# A Charged Anchor on a Greasy Helical Face: A Nanobody Against a Tetratricopeptide Repeat Protein

The most distinctive feature of this site is an arginine. It sits on a helical surface otherwise rich in isoleucine and tyrosine, so a binder must satisfy a positive charge and cover greasy side chains at once. The target is a tetratricopeptide repeat protein from *Fischerella thermalis*, possibly only one domain of it. Such repeats are stacked helices that commonly mediate protein–protein contacts. The binder is a nanobody, and both chains are numbered sequentially.

Target sequence: MNRGIAYYRQGKYDLAIADYNQTLSINSKSVDAYINRGIAYRRQGKYKLAIADYHRAISFTNTTCHTAFYQNKSDHT

Starting nanobody: QVQLQESGGGLVQAGGSLRLSCAASGSSISNYAGGWYRQAPGKQREFVAISLSSGTLYAGSVKGRFTISRDNAKNTVYLQMNSLEPEDTAVYYCNVFNSYADYWGQGTQVTVSA

Here is the predicted structure of the unmutated complex.
Amino acid sequence: MNRGIAYYRQGKYDLAIADYNQTLSINSKSVDAYINRGIAYRRQGKYKLAIADYHRAISFTNTTCHTAFYQNKSDHT
Amino acid sequence: QVQLQESGGGLVQAGGSLRLSCAASGSSISNYAGGWYRQAPGKQREFVAISLSSGTLYAGSVKGRFTISRDNAKNTVYLQMNSLEPEDTAVYYCNVFNSYADYWGQGTQVTVSA
Repeated sequence: MNRGIAYYRQGKYDLAIADYNQTLSINSKSVDAYINRGIAYRRQGKYKLAIADYHRAISFTNTTCHTAFYQNKSDHT
Repeated sequence: QVQLQESGGGLVQAGGSLRLSCAASGSSISNYAGGWYRQAPGKQREFVAISLSSGTLYAGSVKGRFTISRDNAKNTVYLQMNSLEPEDTAVYYCNVFNSYADYWGQGTQVTVSA
């Protein structure tokens, strides 16, 4: 995931998405990976894919908290 | 077709609060995802918060301090910003989007002094 963030900051959105996909193949419930992939899809104009990723991220965060994460300190941009 | 106008930005001291408003015109935004992004000088625009029908998401750096909300009757999206830090200084952009369209406001400056 850290390599994907670096690709994103360079404007290399296809490479960023590929690294986020690899993260998700290892951890299919990674909230951070879905958020970051959705952001990259938005930069590519792929809004349907971005919306789907945001919904997935929400589905994995909403089981126990409606206003904030359980002190989850995940840093994502 | 949708026009967005942000307001509520300004200068505030660290620890202070601001509430940003994003008034939409042209069409109802009730079926759109609403969001806020920010851009500091020399940086790429970064995600702050998004509100979808299934819930909300926040960037880790603002979680617990910022709250996105909306009032569909006023066709408006809000960002309540509490416990502001100098690192929050940026132009804040309102955004609404759905599967087919993406609309952005002009931005409002937020400056947080130490």

Every structure and every change in binding described here was computed by a model that judges predicted interfaces; nothing was measured.

In the starting model, the arginine, target Arg42, formed a salt bridge with binder Asp102 in CDR3 and hydrogen bonds with binder Tyr37 and Asn95. Binder Phe97 covered target Tyr47, Ile51 and Tyr54. From CDR2, binder Ile50, Leu52 and Leu57 lay along target Tyr54 and Ile58, while binder Ser54 hydrogen-bonded to target His55. Framework residues Gln44 and Phe47 reached target Arg9, Ile35 and Ile39.

## 1. A59L

The first variant enlarged binder Ala59, at the end of CDR2. The swap was predicted to be tolerated, with affinity essentially unchanged, and the starting design remained the current lead. Neither alanine nor leucine made a lasting contact with the target, although the modelled pose moved somewhat. A larger greasy side chain probably offers little where it has no partner.

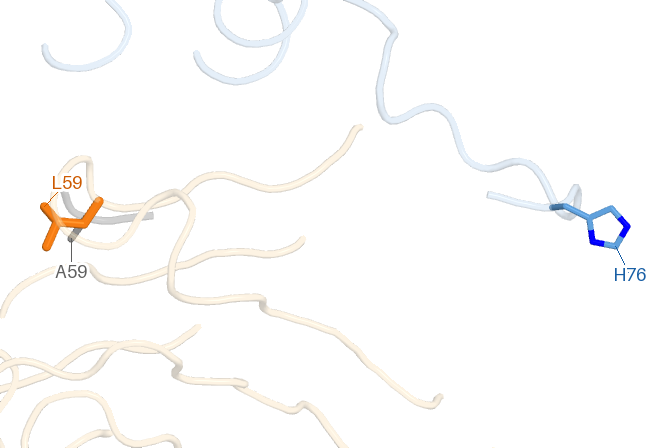
A59L, with the old side chain in gray, the new one in orange and target His76 in blue. Here and below, any dashes link polar atoms that lie close in one sampled model; the text counts only contacts that most of the models share.

## 2. L52I

Binder Leu52, in the middle of CDR2, became isoleucine. Predicted affinity was practically level with the current lead, which stayed in place. Both side chains lay against target Tyr54, His55 and Ile58. Leucine and isoleucine are similar in size and equally nonpolar, which plausibly explains the flat result.

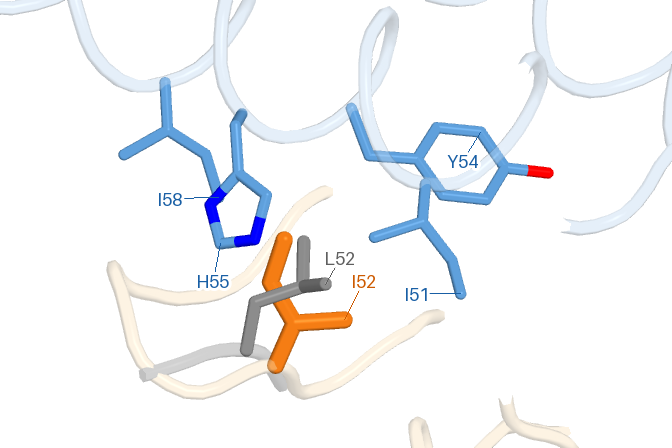
L52I beside target Ile51, Tyr54, His55 and Ile58.

## 3. A33V

In CDR1, binder Ala33 was replaced by valine. The calculation favored this swap, and V33 was carried into a new current lead. Alanine had made no durable contact with the target, whereas valine reached target Ile51. The likely benefit is extra nonpolar surface meeting a nonpolar partner.

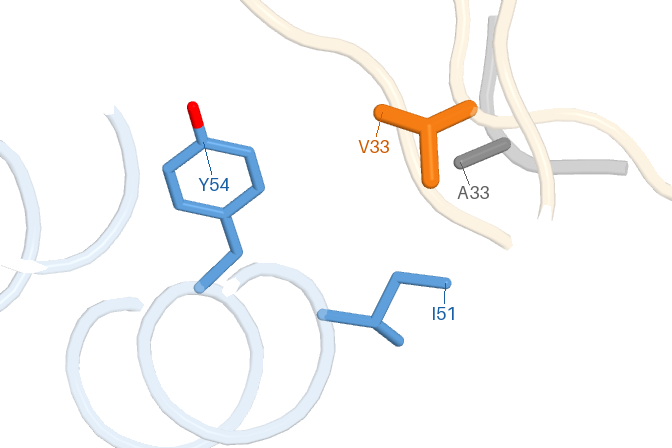
A33V beside target Ile51 and Tyr54.

## 4. I50M/N95P

This variant paired a CDR2 swap, Ile50 to methionine, with a CDR3 swap, Asn95 to proline. Together they were predicted to be severely damaging, and the current lead kept both original residues. Ile50 had covered target Tyr54, and Asn95 had hydrogen-bonded to target Arg42. The model found no trustworthy placement for the variant, so its new contacts cannot be read. Proline lacks asparagine's polar side chain, but the pair was never separated and the blame cannot be assigned.

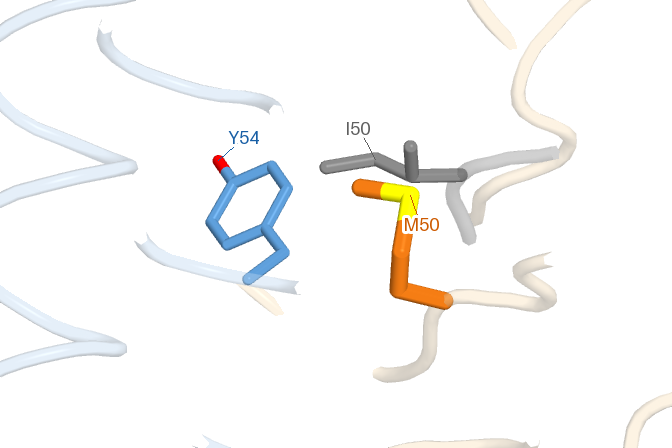
The I50M swap beside target Tyr54.

## 5. S54T

Binder Ser54, in CDR2, became threonine. The swap was predicted to be tolerated, neither raising nor lowering affinity noticeably, so serine stayed in the current lead. Threonine kept the hydrogen bond to target His55 and also rested against that residue. Elsewhere, binder Trp104 came to lie on target Arg42. Both residues carry a hydroxyl, which fits the preserved hydrogen bond; the added contacts brought no predicted gain.

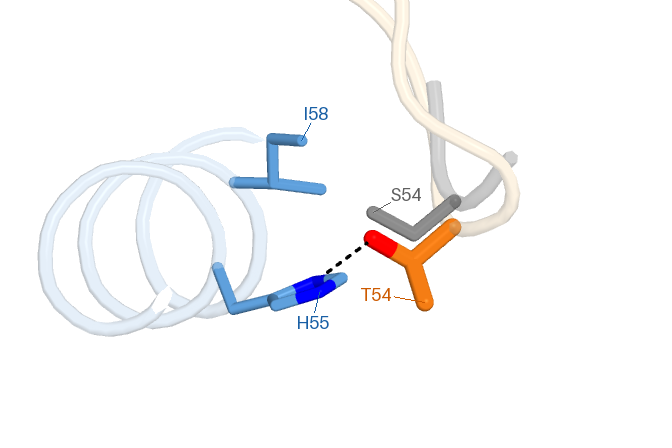
S54T beside target His55 and Ile58.

## 6. L52T/A101I

Here binder Leu52 in CDR2 became threonine while Ala101 in CDR3 became isoleucine. The pair was predicted to be advantageous, and both swaps joined V33 in the new current lead. Thr52 touched only target Ile58, giving up Leu52's contacts with target Tyr54 and His55. Residue 101 made only marginal contact with target Tyr47 before and after. Around them, the hydrogen bonds from binder Tyr37 and Asn95 to target Arg42 disappeared, while binder Asp102 gained one to target Tyr47 and Trp104 settled on Arg42. The contacts do not clearly explain the gain, nor show which swap produced it.

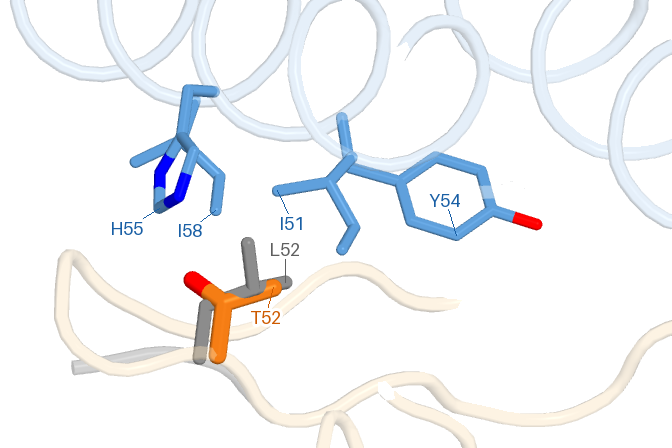
The L52T swap beside target Ile51, Tyr54, His55 and Ile58.

## 7. T56L

Binder Thr56, also in CDR2, was changed to leucine. Predicted affinity barely moved, and threonine remained in the current lead. Either residue only grazed target Ile58. With so little contact at this position, exchanging a polar side chain for a greasy one probably had little to act on.

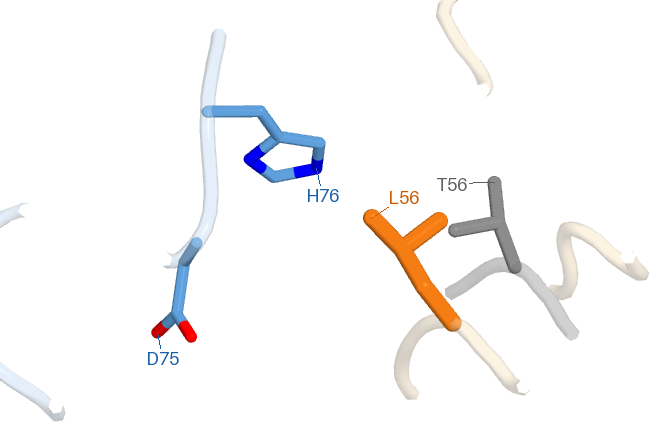
T56L beside target Asp75 and His76.

## 8. T52S

This variant returned to position 52, trimming the current lead's threonine to serine. The swap was disfavored by the calculation, so Thr52 stayed. Serine hydrogen-bonded to target His55 but lost threonine's contact with target Ile58. The hydrogen bonds from binder Tyr37 and Asn95 to target Arg42 returned, yet Trp104 left that arginine and Val33 left target Tyr54. Serine lacks threonine's methyl group, so lost nonpolar contact is a plausible cause. The regained hydrogen bonds did not compensate in the prediction.

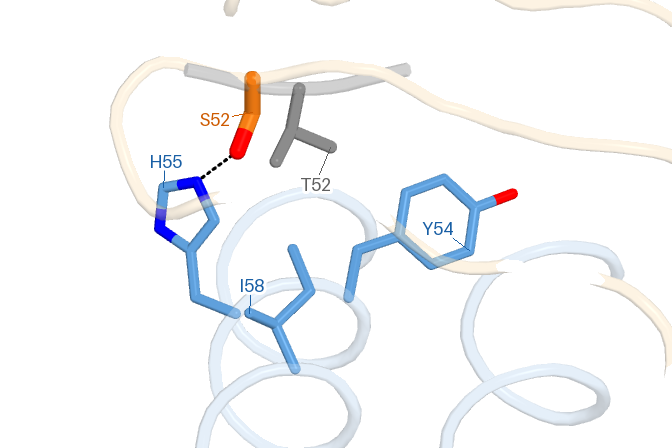
T52S beside target Tyr54, His55 and Ile58.

## 9. D102E

Binder Asp102, the CDR3 acid facing target Arg42, was lengthened to glutamate. This was predicted to be advantageous, and E102 entered the current lead. The salt bridge to Arg42 and the contact with target Tyr47 both persisted, though the hydrogen bond to Tyr47 was absent from this model. Glutamate keeps the negative charge on a longer side chain, which may suit the arginine better; the listed contacts alone do not show why.

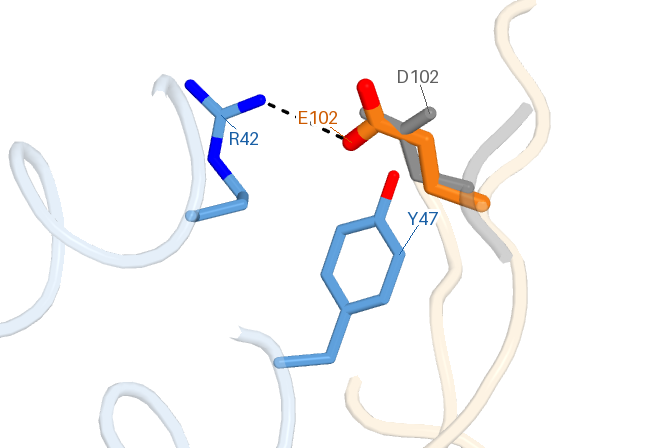
D102E beside target Arg42 and Tyr47.

## 10. S54T/Y100F

Threonine was tried again at binder position 54, this time with Tyr100 in CDR3 changed to phenylalanine. The combination was tolerated, its predicted affinity close to that of the current lead, which did not change. Thr54 again kept the hydrogen bond to target His55 and rested against it. Residue 100 made only glancing contact with target Tyr47 and Lys48 in either form. Phenylalanine is tyrosine without the hydroxyl, so that group was probably not essential here.

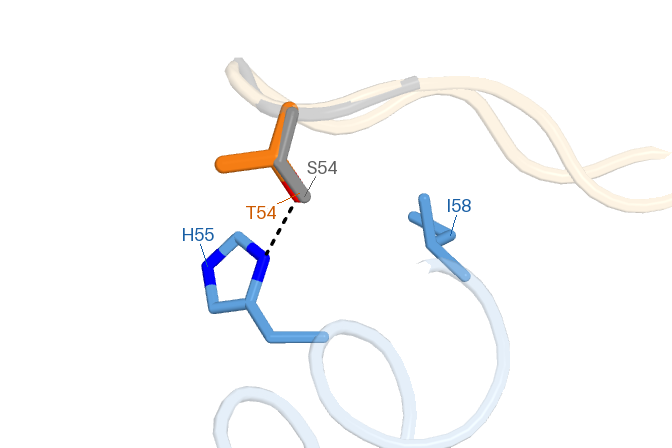
The S54T swap beside target His55 and Ile58.

## 11. F97L

Binder Phe97, in CDR3, was replaced by the smaller, non-aromatic leucine. The calculation favored the swap, and L97 was added to the current lead. Phenylalanine had spread over target Arg42, Tyr47, Ala50, Ile51 and Tyr54; leucine kept only Tyr47 and Ile51. The pose also shifted. A shorter contact list with higher predicted affinity is not explained by the contacts themselves, though leucine did remain nonpolar against a largely nonpolar patch.

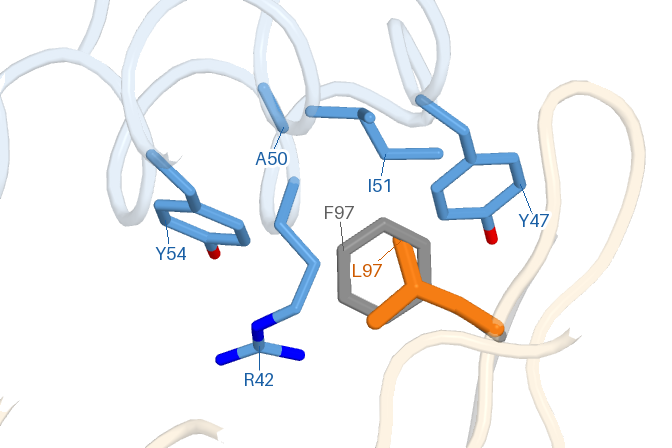
F97L beside target Arg42, Tyr47, Ala50, Ile51 and Tyr54.

## 12. G55Y

In CDR2, binder Gly55 became tyrosine, the largest change in size possible short of tryptophan. It was predicted to be heavily damaging, and glycine was retained in the current lead. Gly55 had only brushed target Ile58, and the model could not place the variant reliably. A bulky ring where there had been no side chain may simply not have fitted.

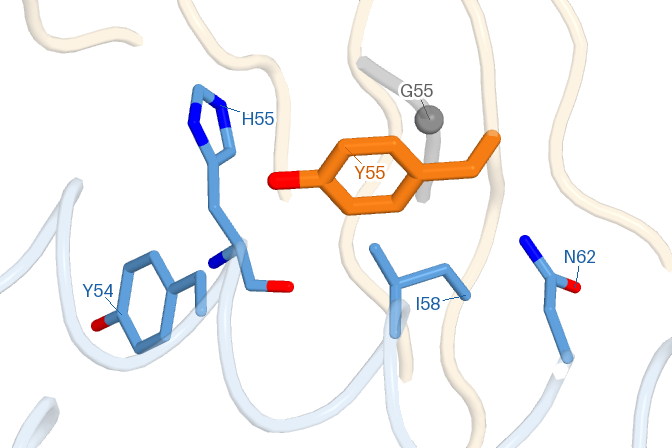
G55Y beside target Tyr54, His55, Ile58 and Asn62.

## 13. E102I

The acid at binder position 102 was next replaced by isoleucine. Predicted affinity was far lower, and Glu102 stayed in the current lead. Glutamate had formed a salt bridge with target Arg42, a hydrogen bond with target Tyr47 and close contact with that ring. No dependable pose emerged for the variant. Isoleucine has no charge to offer the arginine, which is the most likely reason for the loss.

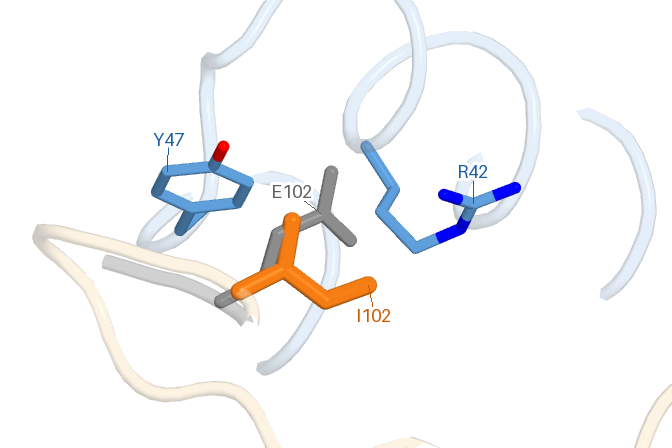
E102I, with the variant laid onto the earlier design's pose, beside target Arg42 and Tyr47.

## 14. N98R/Y100W

Two CDR3 swaps came together: binder Asn98 to arginine and Tyr100 to tryptophan. The calculation strongly disfavored them, leaving the current lead as it was. Both positions still made only fringe contacts, residue 98 with target Tyr47 and Ile51 and residue 100 with Tyr47, but the pose shifted. These contacts do not explain so large a drop, and the swaps were not tested apart.

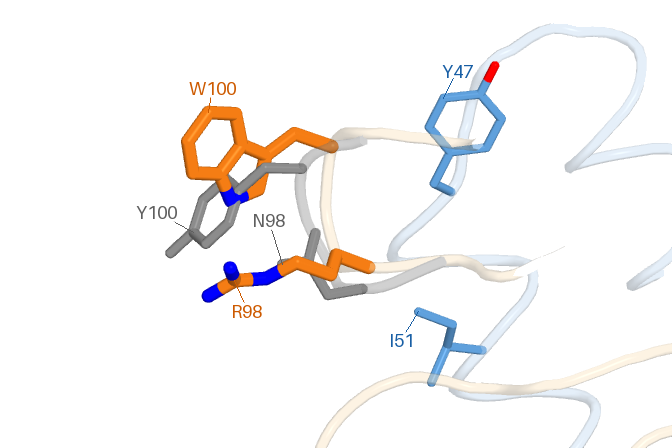
N98R/Y100W, with the old binder laid onto the new pose, beside target Tyr47 and Ile51.

## 15. L57G/Y100G

Glycine replaced both binder Leu57 in CDR2 and Tyr100 in CDR3. The pair was predicted to be profoundly damaging, and the current lead retained both side chains. Leu57 had lain against target Ile35, Tyr54, Ala57 and Ile58, while Tyr100 had made only slight contact with target Tyr47. The variant had no reliable pose. Losing leucine's nonpolar surface is a plausible contributor, but the pair leaves each swap's share unresolved.

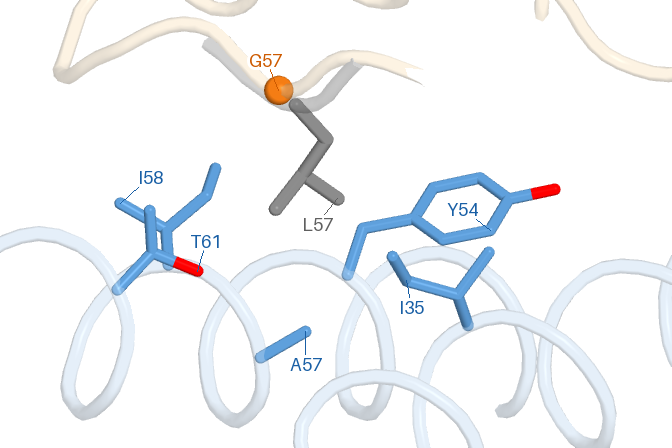
The L57G swap, with the variant laid onto the earlier design's pose, beside target Ile35, Tyr54, Ala57, Ile58 and Thr61.

## 16. I50L/S54F

The last variant changed two CDR2 residues, Ile50 to leucine and Ser54 to phenylalanine. Together they were tolerated, with no meaningful change in predicted affinity, and were not adopted. Leu50 still covered target Tyr54. Phe54 lost the hydrogen bond to target His55 but rested against that residue, and Thr52 also reached it as the pose shifted. Aromatic contact may have offset the lost polar one.

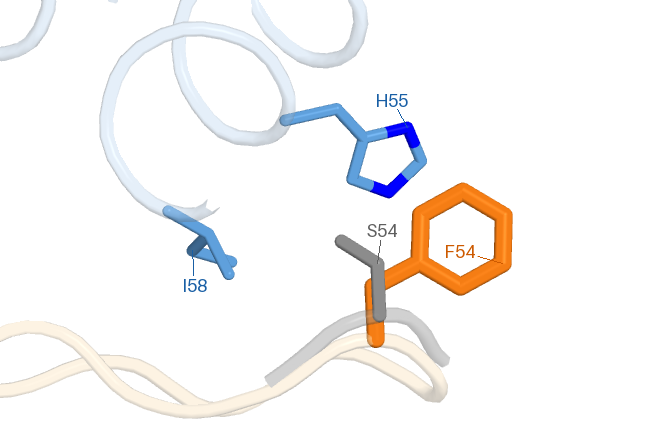
The S54F swap beside target His55 and Ile58.

## The final design

The best design overall was the lead established by F97L. It carried A33V, L52T, A101I, D102E and F97L, and its predicted affinity was far higher than that of the starting nanobody.

Final nanobody: QVQLQESGGGLVQAGGSLRLSCAASGSSISNYVGGWYRQAPGKQREFVAISTSSGTLYAGSVKGRFTISRDNAKNTVYLQMNSLEPEDTAVYYCNVLNSYIEYWGQGTQVTVSA

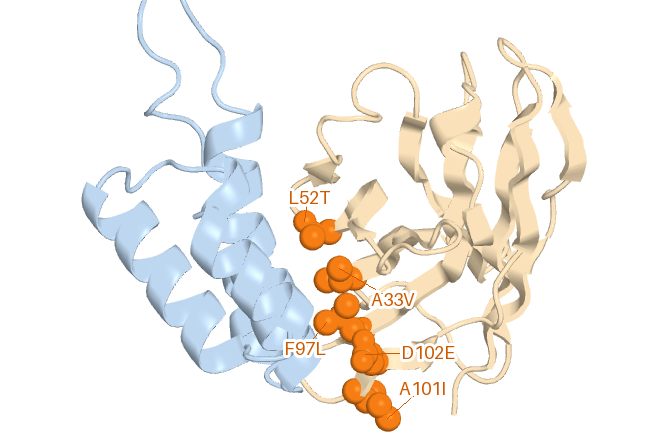
The whole final complex, with the target in pale blue, the binder in pale orange and the side chains that differ from the start as orange spheres.

## What this target wants from a binder

The predictions favor an acid at binder position 102 to answer target Arg42: glutamate over aspartate, and never a greasy replacement such as isoleucine. Around that charge, they favor modest nonpolar side chains. Valine at 33 meets target Ile51 and Tyr54, and leucine at 97 meets Tyr47 and Ile51, where it was preferred to phenylalanine.

In CDR2, position 52 needs some nonpolar surface against target Ile58. Leucine and isoleucine were equivalent there, and threonine was preferred to serine; threonine's advantage over leucine is less certain because it arrived with A101I. Leu57 covers the greasy patch and is best kept, though its removal was tested only alongside Y100G. Position 50 accepted leucine in a pair, while methionine's effect remains tangled with that of N95P.

Position 54 is permissive: serine, threonine and phenylalanine all appeared workable beside target His55. Positions 56 and 59 gained nothing from added grease. Gly55 should stay small, and N98R with Y100W is a combination to avoid. Finally, more contacts did not guarantee higher predicted affinity, so matching charge and fit matters more than lengthening the contact list.